Reshaping a nanobody interface with a cotton pentatricopeptide repeat protein

The target was a pentatricopeptide repeat-containing protein from Gossypium, possibly a single domain of it: MFRHTFHSYSAMSHFLIAHNMFPQARFLLNFVVSRKGKGSASSVWALVLETKGTHQCNFVFDSLMIAYIDLGFFFFSDAIQCFGLVRNHKLRVPFRGCQYLLDRMMKISSLIVSLGFYMEILEYGFPPNMYSFNILMNKLCREDLIKDVQIVFDEIERRGLNASIVSFNTFFQQIL

The starting binder was a nanobody: EVQLVESGGGLVQAGGSLRLSCVASGISLSSKFLAWYRQPPGNERDWVATIFGRLRLYADSVKGRFTVSRDNAKNTLYLQMNSLEPEDTATYYCWDFANDIWGQGTLVTVSS

Backbone model:
Amino acid sequence: MFRHTFHSYSAMSHFLIAHNMFPQARFLLNFVVSRKGKGSASSVWALVLETKGTHQCNFVFDSLMIAYIDLGFFFFSDAIQCFGLVRNHKLRVPFRGCQYLLDRMMKISSLIVSLGFYMEILEYGFPPNMYSFNILMNKLCREDLIKDVQIVFDEIERRGLNASIVSFNTFFQQIL
Amino acid sequence: EVQLVESGGGLVQAGGSLRLSCVASGISLSSKFLAWYRQPPGNERDWVATIFGRLRLYADSVKGRFTVSRDNAKNTLYLQMNSLEPEDTATYYCWDFANDIWGQGTLVTVSS
Repeated sequence: MFRHTFHSYSAMSHFLIAHNMFPQARFLLNFVVSRKGKGSASSVWALVLETKGTHQCNFVFDSLMIAYIDLGFFFFSDAIQCFGLVRNHKLRVPFRGCQYLLDRMMKISSLIVSLGFYMEILEYGFPPNMYSFNILMNKLCREDLIKDVQIVFDEIERRGLNASIVSFNTFFQQIL
Repeated sequence: EVQLVESGGGLVQAGGSLRLSCVASGISLSSKFLAWYRQPPGNERDWVATIFGRLRLYADSVKGRFTVSRDNAKNTLYLQMNSLEPEDTATYYCWDFANDIWGQGTLVTVSS
């Protein structure tokens, strides 16, 4: 019953994204994910892939992740699974979706969940940046994992984060 | 079908040691962000330890006593628990962050 609507909405989302109509594409994807509900990431992801036609997949999975994230905290696991499916299919990093989720996780998710997502996206090629690094360091300080800051910093730095003198000063001020 | 199966729990005296195992099927554990959690009787799950790449993190209550490790050839996550205390009594779970999958747990009881 909703299957034909979902297929049509998925196909239209690719068209809208190809024409830079991202809010409209997200509206259609939000309809699909809200009706499919929690735990639907694998099936919706497969539908989105199936309906791509000749379109590129570069931004559709960002929009799909954002659609899940906008449903609230309960749906963050579906957004993470969408990222995992992108990784498993060796598609390009959904930069907007990853940053969007990371920003929300740092505010309302546990440190371990936030760290897990950040490390997983870095491993796949999400570029490290000082913005995300500083937010993570603040969360480490608030969660009383100050003794582990150096170990976490070293692991992120190995993935190409350039720790400038300014970054070090900000980092130490947040610890001290 | 992705499954995590914990084993190695049991009854042990205070000061003793146990090694927990978490065997995965349907996914590879290599390069994954993995964690051990525990649920003491009548309480919520508490984070215990995390492994990712070279990263090893531990809750303050277990630092120096517990060691998390991974054997990629056996697709198995381990938790070596030494100097066990009665407060370590809990059901221990392994967790795969990326798939949000938990095992069914293995009970550890530490008697005084």

The site was mostly helical, with a nonpolar patch around target I112, L115, G116 and M119 and charged residues nearby, including R87, E120, E123, D148 and R159. Binder F33 in CDR1, F52 in CDR2 and F97 in CDR3 lay against it. Residues are numbered sequentially along each chain, not by an antibody scheme. All structures and outcomes came from computation rather than experiment. Each trial was compared with the parent, the best design up to that point.

Trial 1 combined F52I and R54Q in CDR2. F52 had rested against target M119, E123 and R159, and R54 against the similarly charged target R158. The modelled interface deteriorated sharply, and the variant could not be placed reliably. Any relief of charge repulsion may have been outweighed by the loss of the broad ring or of the arginine's packing.

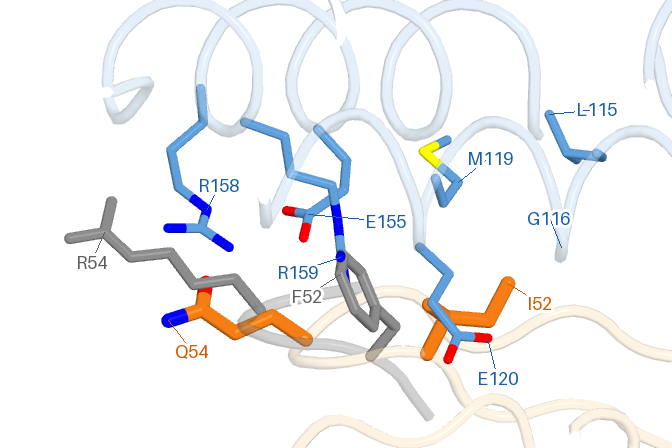
F52I and R54Q near target M119, R158 and R159, with old side chains gray, new ones orange and target residues blue. Each close-up shows one of several predicted models, with close polar atoms joined by dashes; some don't hold up in repeat predictions, and the text doesn't count them.

Trial 2 introduced two acids into CDR1, S31D and K32E. S31 had grazed target E120 and E123, while K32 sat near the positive target R87. The pair was predicted to weaken binding greatly. No dependable structure emerged, but repulsion between D31 and the target glutamates was a plausible cause.

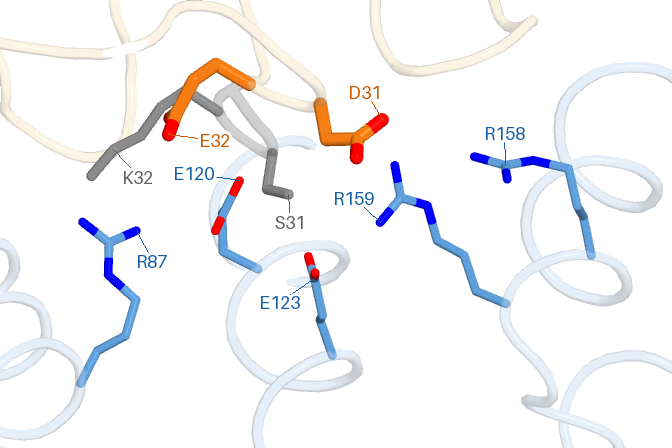
S31D and K32E with target R87, E120 and E123.

Trial 3 made F33T in CDR1 and T50Y, R54N and L57H in CDR2. F33 had covered the nonpolar patch and hydrogen-bonded through its backbone to target E120. T50 had brushed target I112, R54 had met target R158, and L57 had lain on target D148 and V152. The predicted effect was strongly negative, leaving the binding mode uncertain. Threonine probably could not cover the surface that phenylalanine had, although the other substitutions may also have contributed.

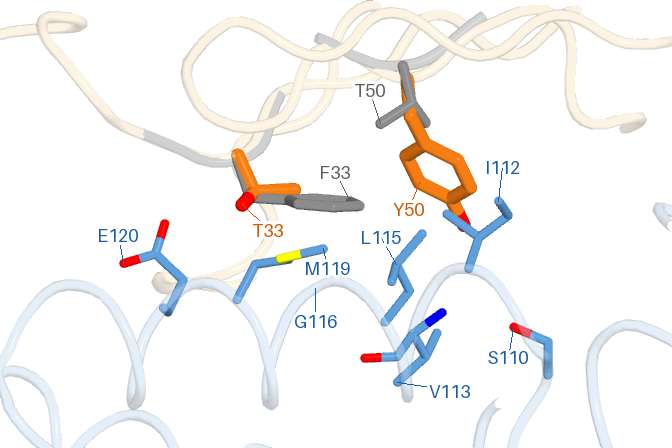
F33T and T50Y laid onto the parent's pose, with target I112, L115, G116 and M119.

In trial 4, R54I, L55I and L57I in CDR2 accompanied F97Y in CDR3. The CDR2 residues had lined target D148, I151, V152, E155 and R158, and F97 had nestled among target I80, V113, G116, F117 and E120. This set was predicted to destabilize the complex severely, and its contacts could not be assigned. Even conservative substitutions have possible costs: isoleucine branches closer to the backbone than leucine, and tyrosine would bring a hydroxyl into largely nonpolar surroundings.

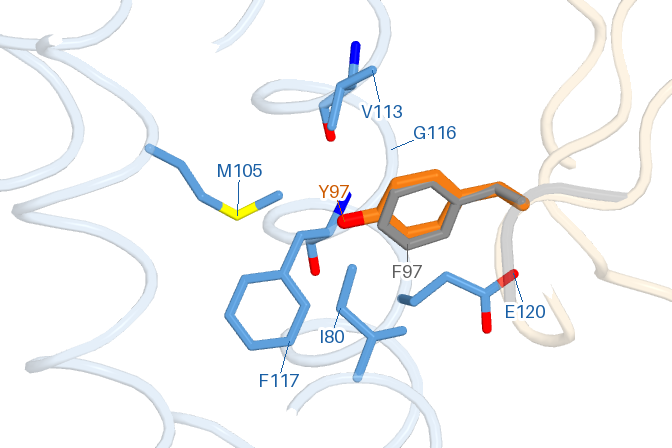
F97Y laid onto the parent's pose, among target I80, V113, F117 and E120.

Trial 5 paired G53R in CDR2 with A98S in CDR3. Both original residues had made only marginal contact, G53 with target E155 and A98 with target I80, R87 and E120. The modelled interface improved, and this variant became the parent. R53 formed a salt bridge with target E123, although it also approached the positive target R159. S98 kept alanine's light contacts, and binder L55 no longer packed against target E155. The salt bridge was a plausible source of the gain, but neither substitution was tested alone.

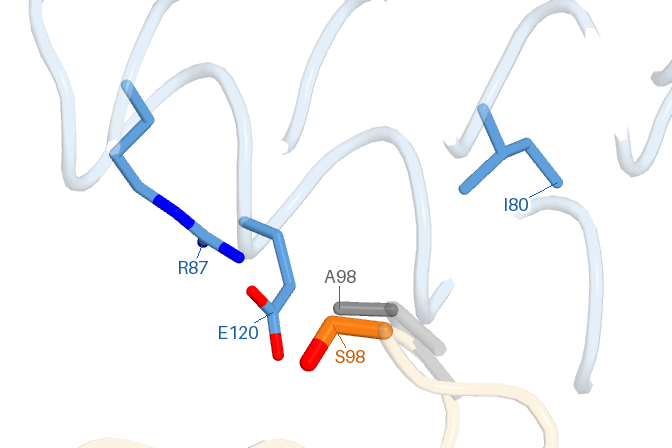
A98S beside target I80, R87 and E120.

Trial 6 applied R53L and L57E in CDR2, replacing the partner of target E123 and the leucine lying on target D148 and V152. The combination was predicted to be highly deleterious and gave no trustworthy arrangement of the chains. Leucine could not maintain a salt bridge, and E57 would probably have been repelled by target D148.

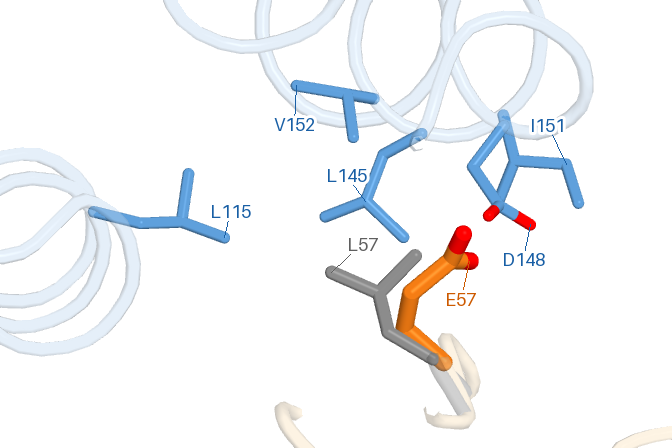
L57E laid onto the parent's pose, near target D148, I151 and V152.

In trial 7, K32R altered the CDR1 lysine near target R87, and R53H the CDR2 arginine paired with target E123. Binding was predicted to weaken. R32 only skimmed target N88 and E120, while H53 packed against and hydrogen-bonded to target E123 and R159. Binder F52 gained contact with target E155, and binder S98 a hydrogen bond to target E120. These additions may have been worth less than the lost salt bridge.

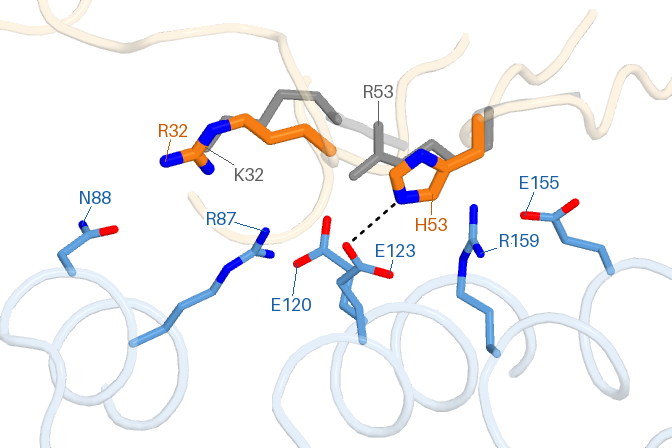
R53H and K32R with target R87, N88, E120, E123 and R159.

Trial 8 joined R54D and L57N in CDR2 to F97Y and S98H in CDR3. R54 had touched target R158, L57 had touched target D148 and V152, and both CDR3 residues had faced target I80 and E120. The predicted effect was negative and large, with no reliable pose. Aspartate might have complemented target R158, but greater polarity at binder positions 57 and 97 may have undermined the packing.

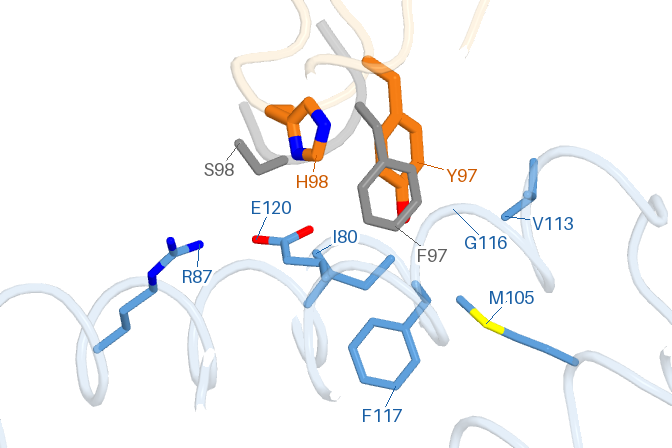
F97Y and S98H among target I80, R87, F117 and E120.

Trial 9 placed tyrosines in CDR1 and CDR2 through S31Y and R53Y. S31 had lightly touched target E120 and E123, and R53 had formed its salt bridge with the latter. The substitutions were predicted to destabilize the complex greatly. The new contacts were unresolved, though the loss of charge pairing and crowding by two large rings were both possible explanations.

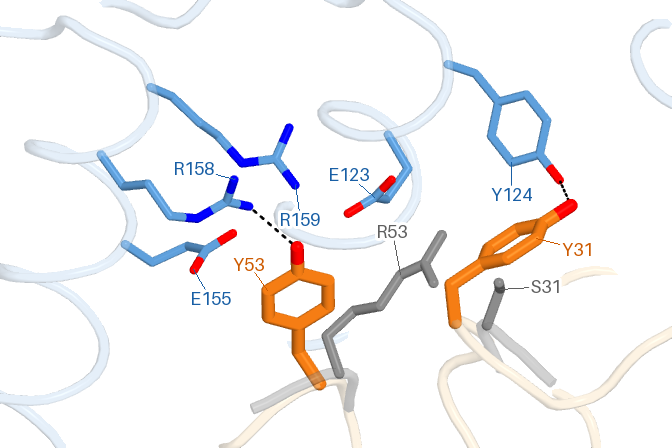
R53Y and S31Y near target E123, Y124 and R159.

Trial 10 comprised F52Y and L57P in CDR2 and W95F and S98E in CDR3. F52 had lain on target M119 and E123, and L57 on target D148 and V152. W95 had just reached target I112 and V113, and S98 target I80, R87 and E120. The modelled interface deteriorated badly, and no clear pose remained. Proline may have distorted CDR2, while E98 would have brought a negative charge toward target E120.

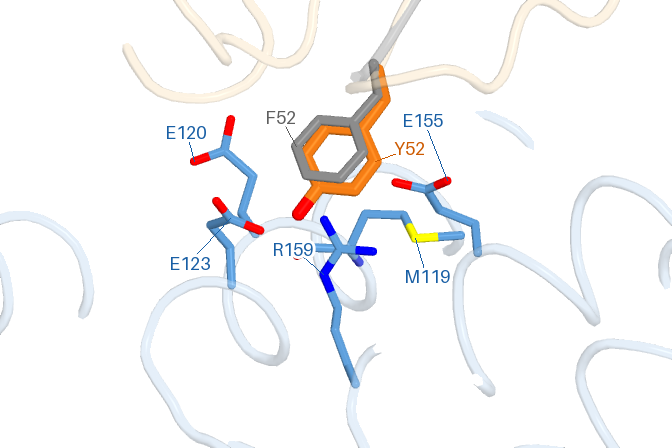
F52Y laid onto the parent's pose, beside target M119, E123 and R159.

Trial 11 made F33R in CDR1 and F52L, R53T and L57Y in CDR2. The two phenylalanines had shared target M119, R53 had paired with target E123, and L57 had contacted target D148 and V152. Together these were predicted to be severely deleterious. The binder could not be positioned with confidence, perhaps because a charge now faced the nonpolar patch while both rings and the salt bridge were gone.

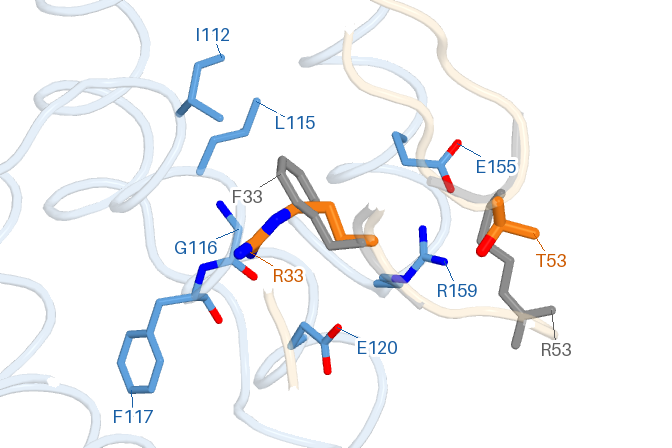
F33R and R53T laid onto the parent's pose, with target I112, L115, E120 and R159.

Trial 12 combined S31R in CDR1 with T50L, F52Y and R56K in CDR2. F52 had packed against target M119 and E123. The others had made glancing contacts, S31 with target E120 and E123, T50 with target I112, and R56 with target D148. The predicted effect was negative. R31 formed a salt bridge with target E123, L50 settled on target I112, and Y52 hydrogen-bonded to target E123 and R159, while K56 grazed target I151. However, binder F33 lost both its packing and its backbone hydrogen bond with target E120, suggesting that the new interactions came at the expense of more valuable ones.

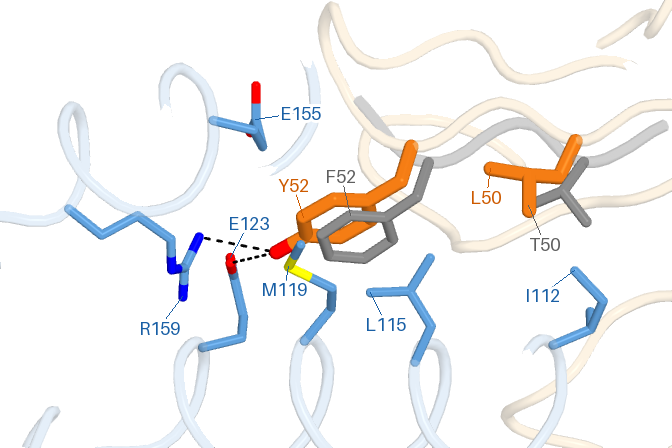
F52Y and T50L with target I112, M119, E123 and R159.

In trial 13, F52I and L57Y changed the CDR2 residues lying on target M119 and E123 and on target D148 and V152, respectively. They were predicted to weaken binding substantially, and the nanobody shifted on the target. I52 reached target I112, G116 and M119, Y57 hydrogen-bonded to target D148, and binder K32 formed a salt bridge with target E120. Binder F33 gained target V113 but lost target I112, L115 and M119. Its displacement from much of the nonpolar patch probably outweighed the gains.

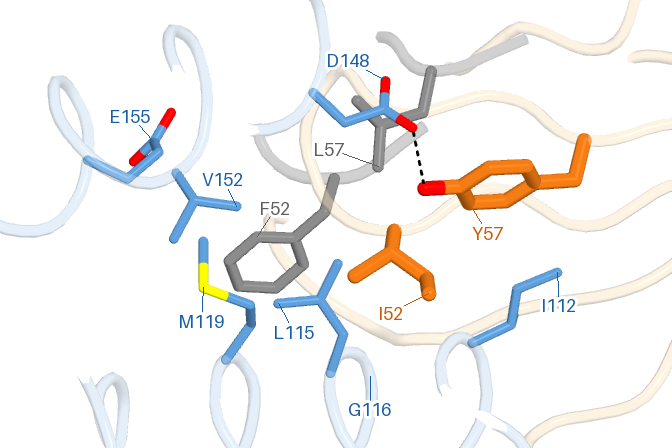
F52I and L57Y among target I112, G116, M119 and D148.

Trial 14 made S30E and S31G in CDR1, the reversion R53G in CDR2, and D100N in CDR3. R53 had supplied the salt bridge to target E123, whereas S30 had lacked a persistent contact, S31 had brushed target E120 and E123, and D100 target S77. The modelled interface deteriorated markedly. E30 and G31 made no lasting contact, and G53 and N100 only faint ones, although binder F52 regained target R159. Loss of the salt bridge was the most visible explanation, and two added glycines may also have loosened the loops.

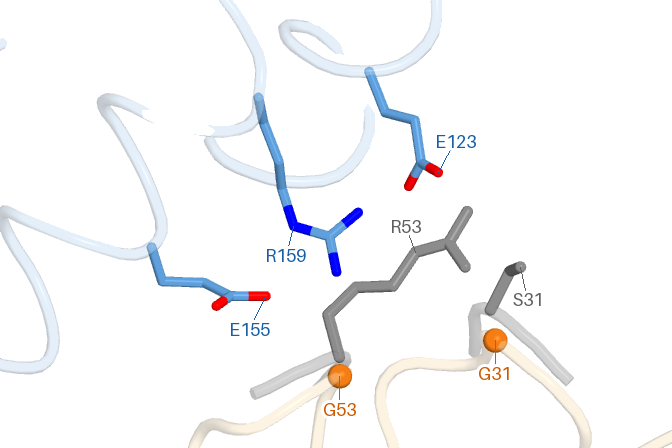
R53G and S31G near target E123, E155 and R159.

Trial 15 brought together F52L and L57F in CDR2 and S98T and D100Y in CDR3. F52 had contacted target M119 and E123, and L57 target D148 and V152, while the CDR3 pair had skirted target S77, I80, R87 and E120. The set was predicted to be strongly deleterious and yielded no dependable geometry. Exchanging leucine and phenylalanine preserved the hydrophobicity of CDR2, so its shape may have mattered, unless the bulkier CDR3 was responsible.

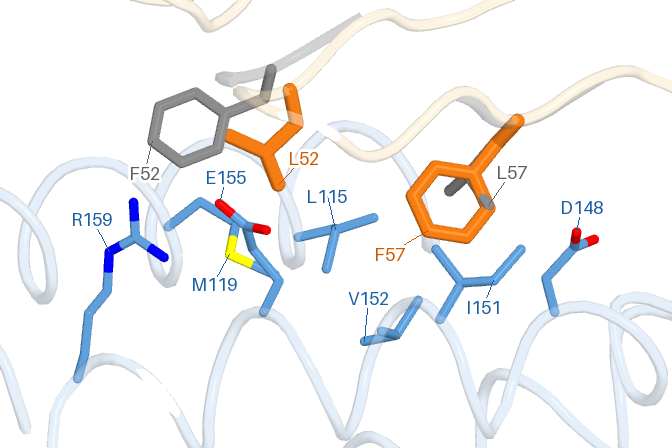
F52L and L57F laid onto the parent's pose, with target M119, D148 and V152.

Trial 16 introduced S31G and K32Y in CDR1, T50S in CDR2 and N99R in CDR3. S31 had grazed target E120 and E123, K32 had sat near target R87, T50 had brushed target I112, and N99 had made no consistent contact. The substitutions were predicted to strengthen binding, and all were retained. Y32 packed against target R87, whereas G31 and S50 touched the target only lightly and R99 had no regular partner. Binder S98 gained a hydrogen bond to target E120 and binder L55 reached target M119, while binder L57 lost target V152. Replacing a repulsive charge with a ring that could lie against arginine was a reasonable explanation, although K32Y was not isolated.

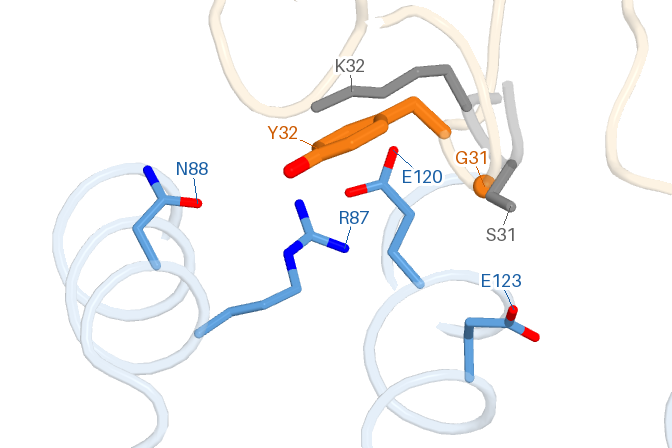
K32Y and S31G beside target R87, N88, E120 and E123.

The best design overall carried S31G, K32Y, T50S, G53R, A98S and N99R: EVQLVESGGGLVQAGGSLRLSCVASGISLSGYFLAWYRQPPGNERDWVASIFRRLRLYADSVKGRFTVSRDNAKNTLYLQMNSLEPEDTATYYCWDFSRDIWGQGTLVTVSS

Its modelled interface was much improved over the starting one, although the structure was predicted with only moderate confidence.

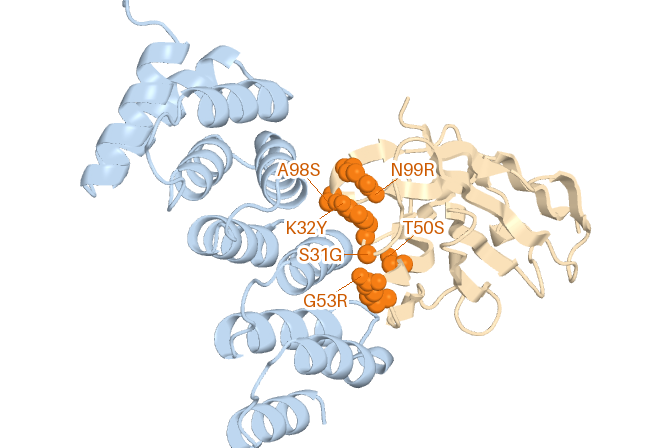
The final complex, with the target pale blue, the binder pale orange and side chains that differ from the start shown as orange spheres.

The predictions favored a binder with phenylalanines at positions 33, 52 and 97 covering the target's helical surface from I112 to E123, with the F33 backbone hydrogen-bonded to target E120. Binder W47, L55 and L57 extended the packing, and framework K63 paired with target D148. Around this core, the favored design had an arginine at 53 for target E123, an aromatic residue at 32 for target R87, and a small hydroxyl side chain at 98 that hydrogen-bonded to target R87 and E120.

The predictions disfavored every variant that replaced binder F33, F52, R54, L57 or F97, or removed R53 once it was present, although those substitutions always came with others. They also argued against adding acids beside target E120, E123 or D148, and against gaining new contacts at the cost of those made by binder F33.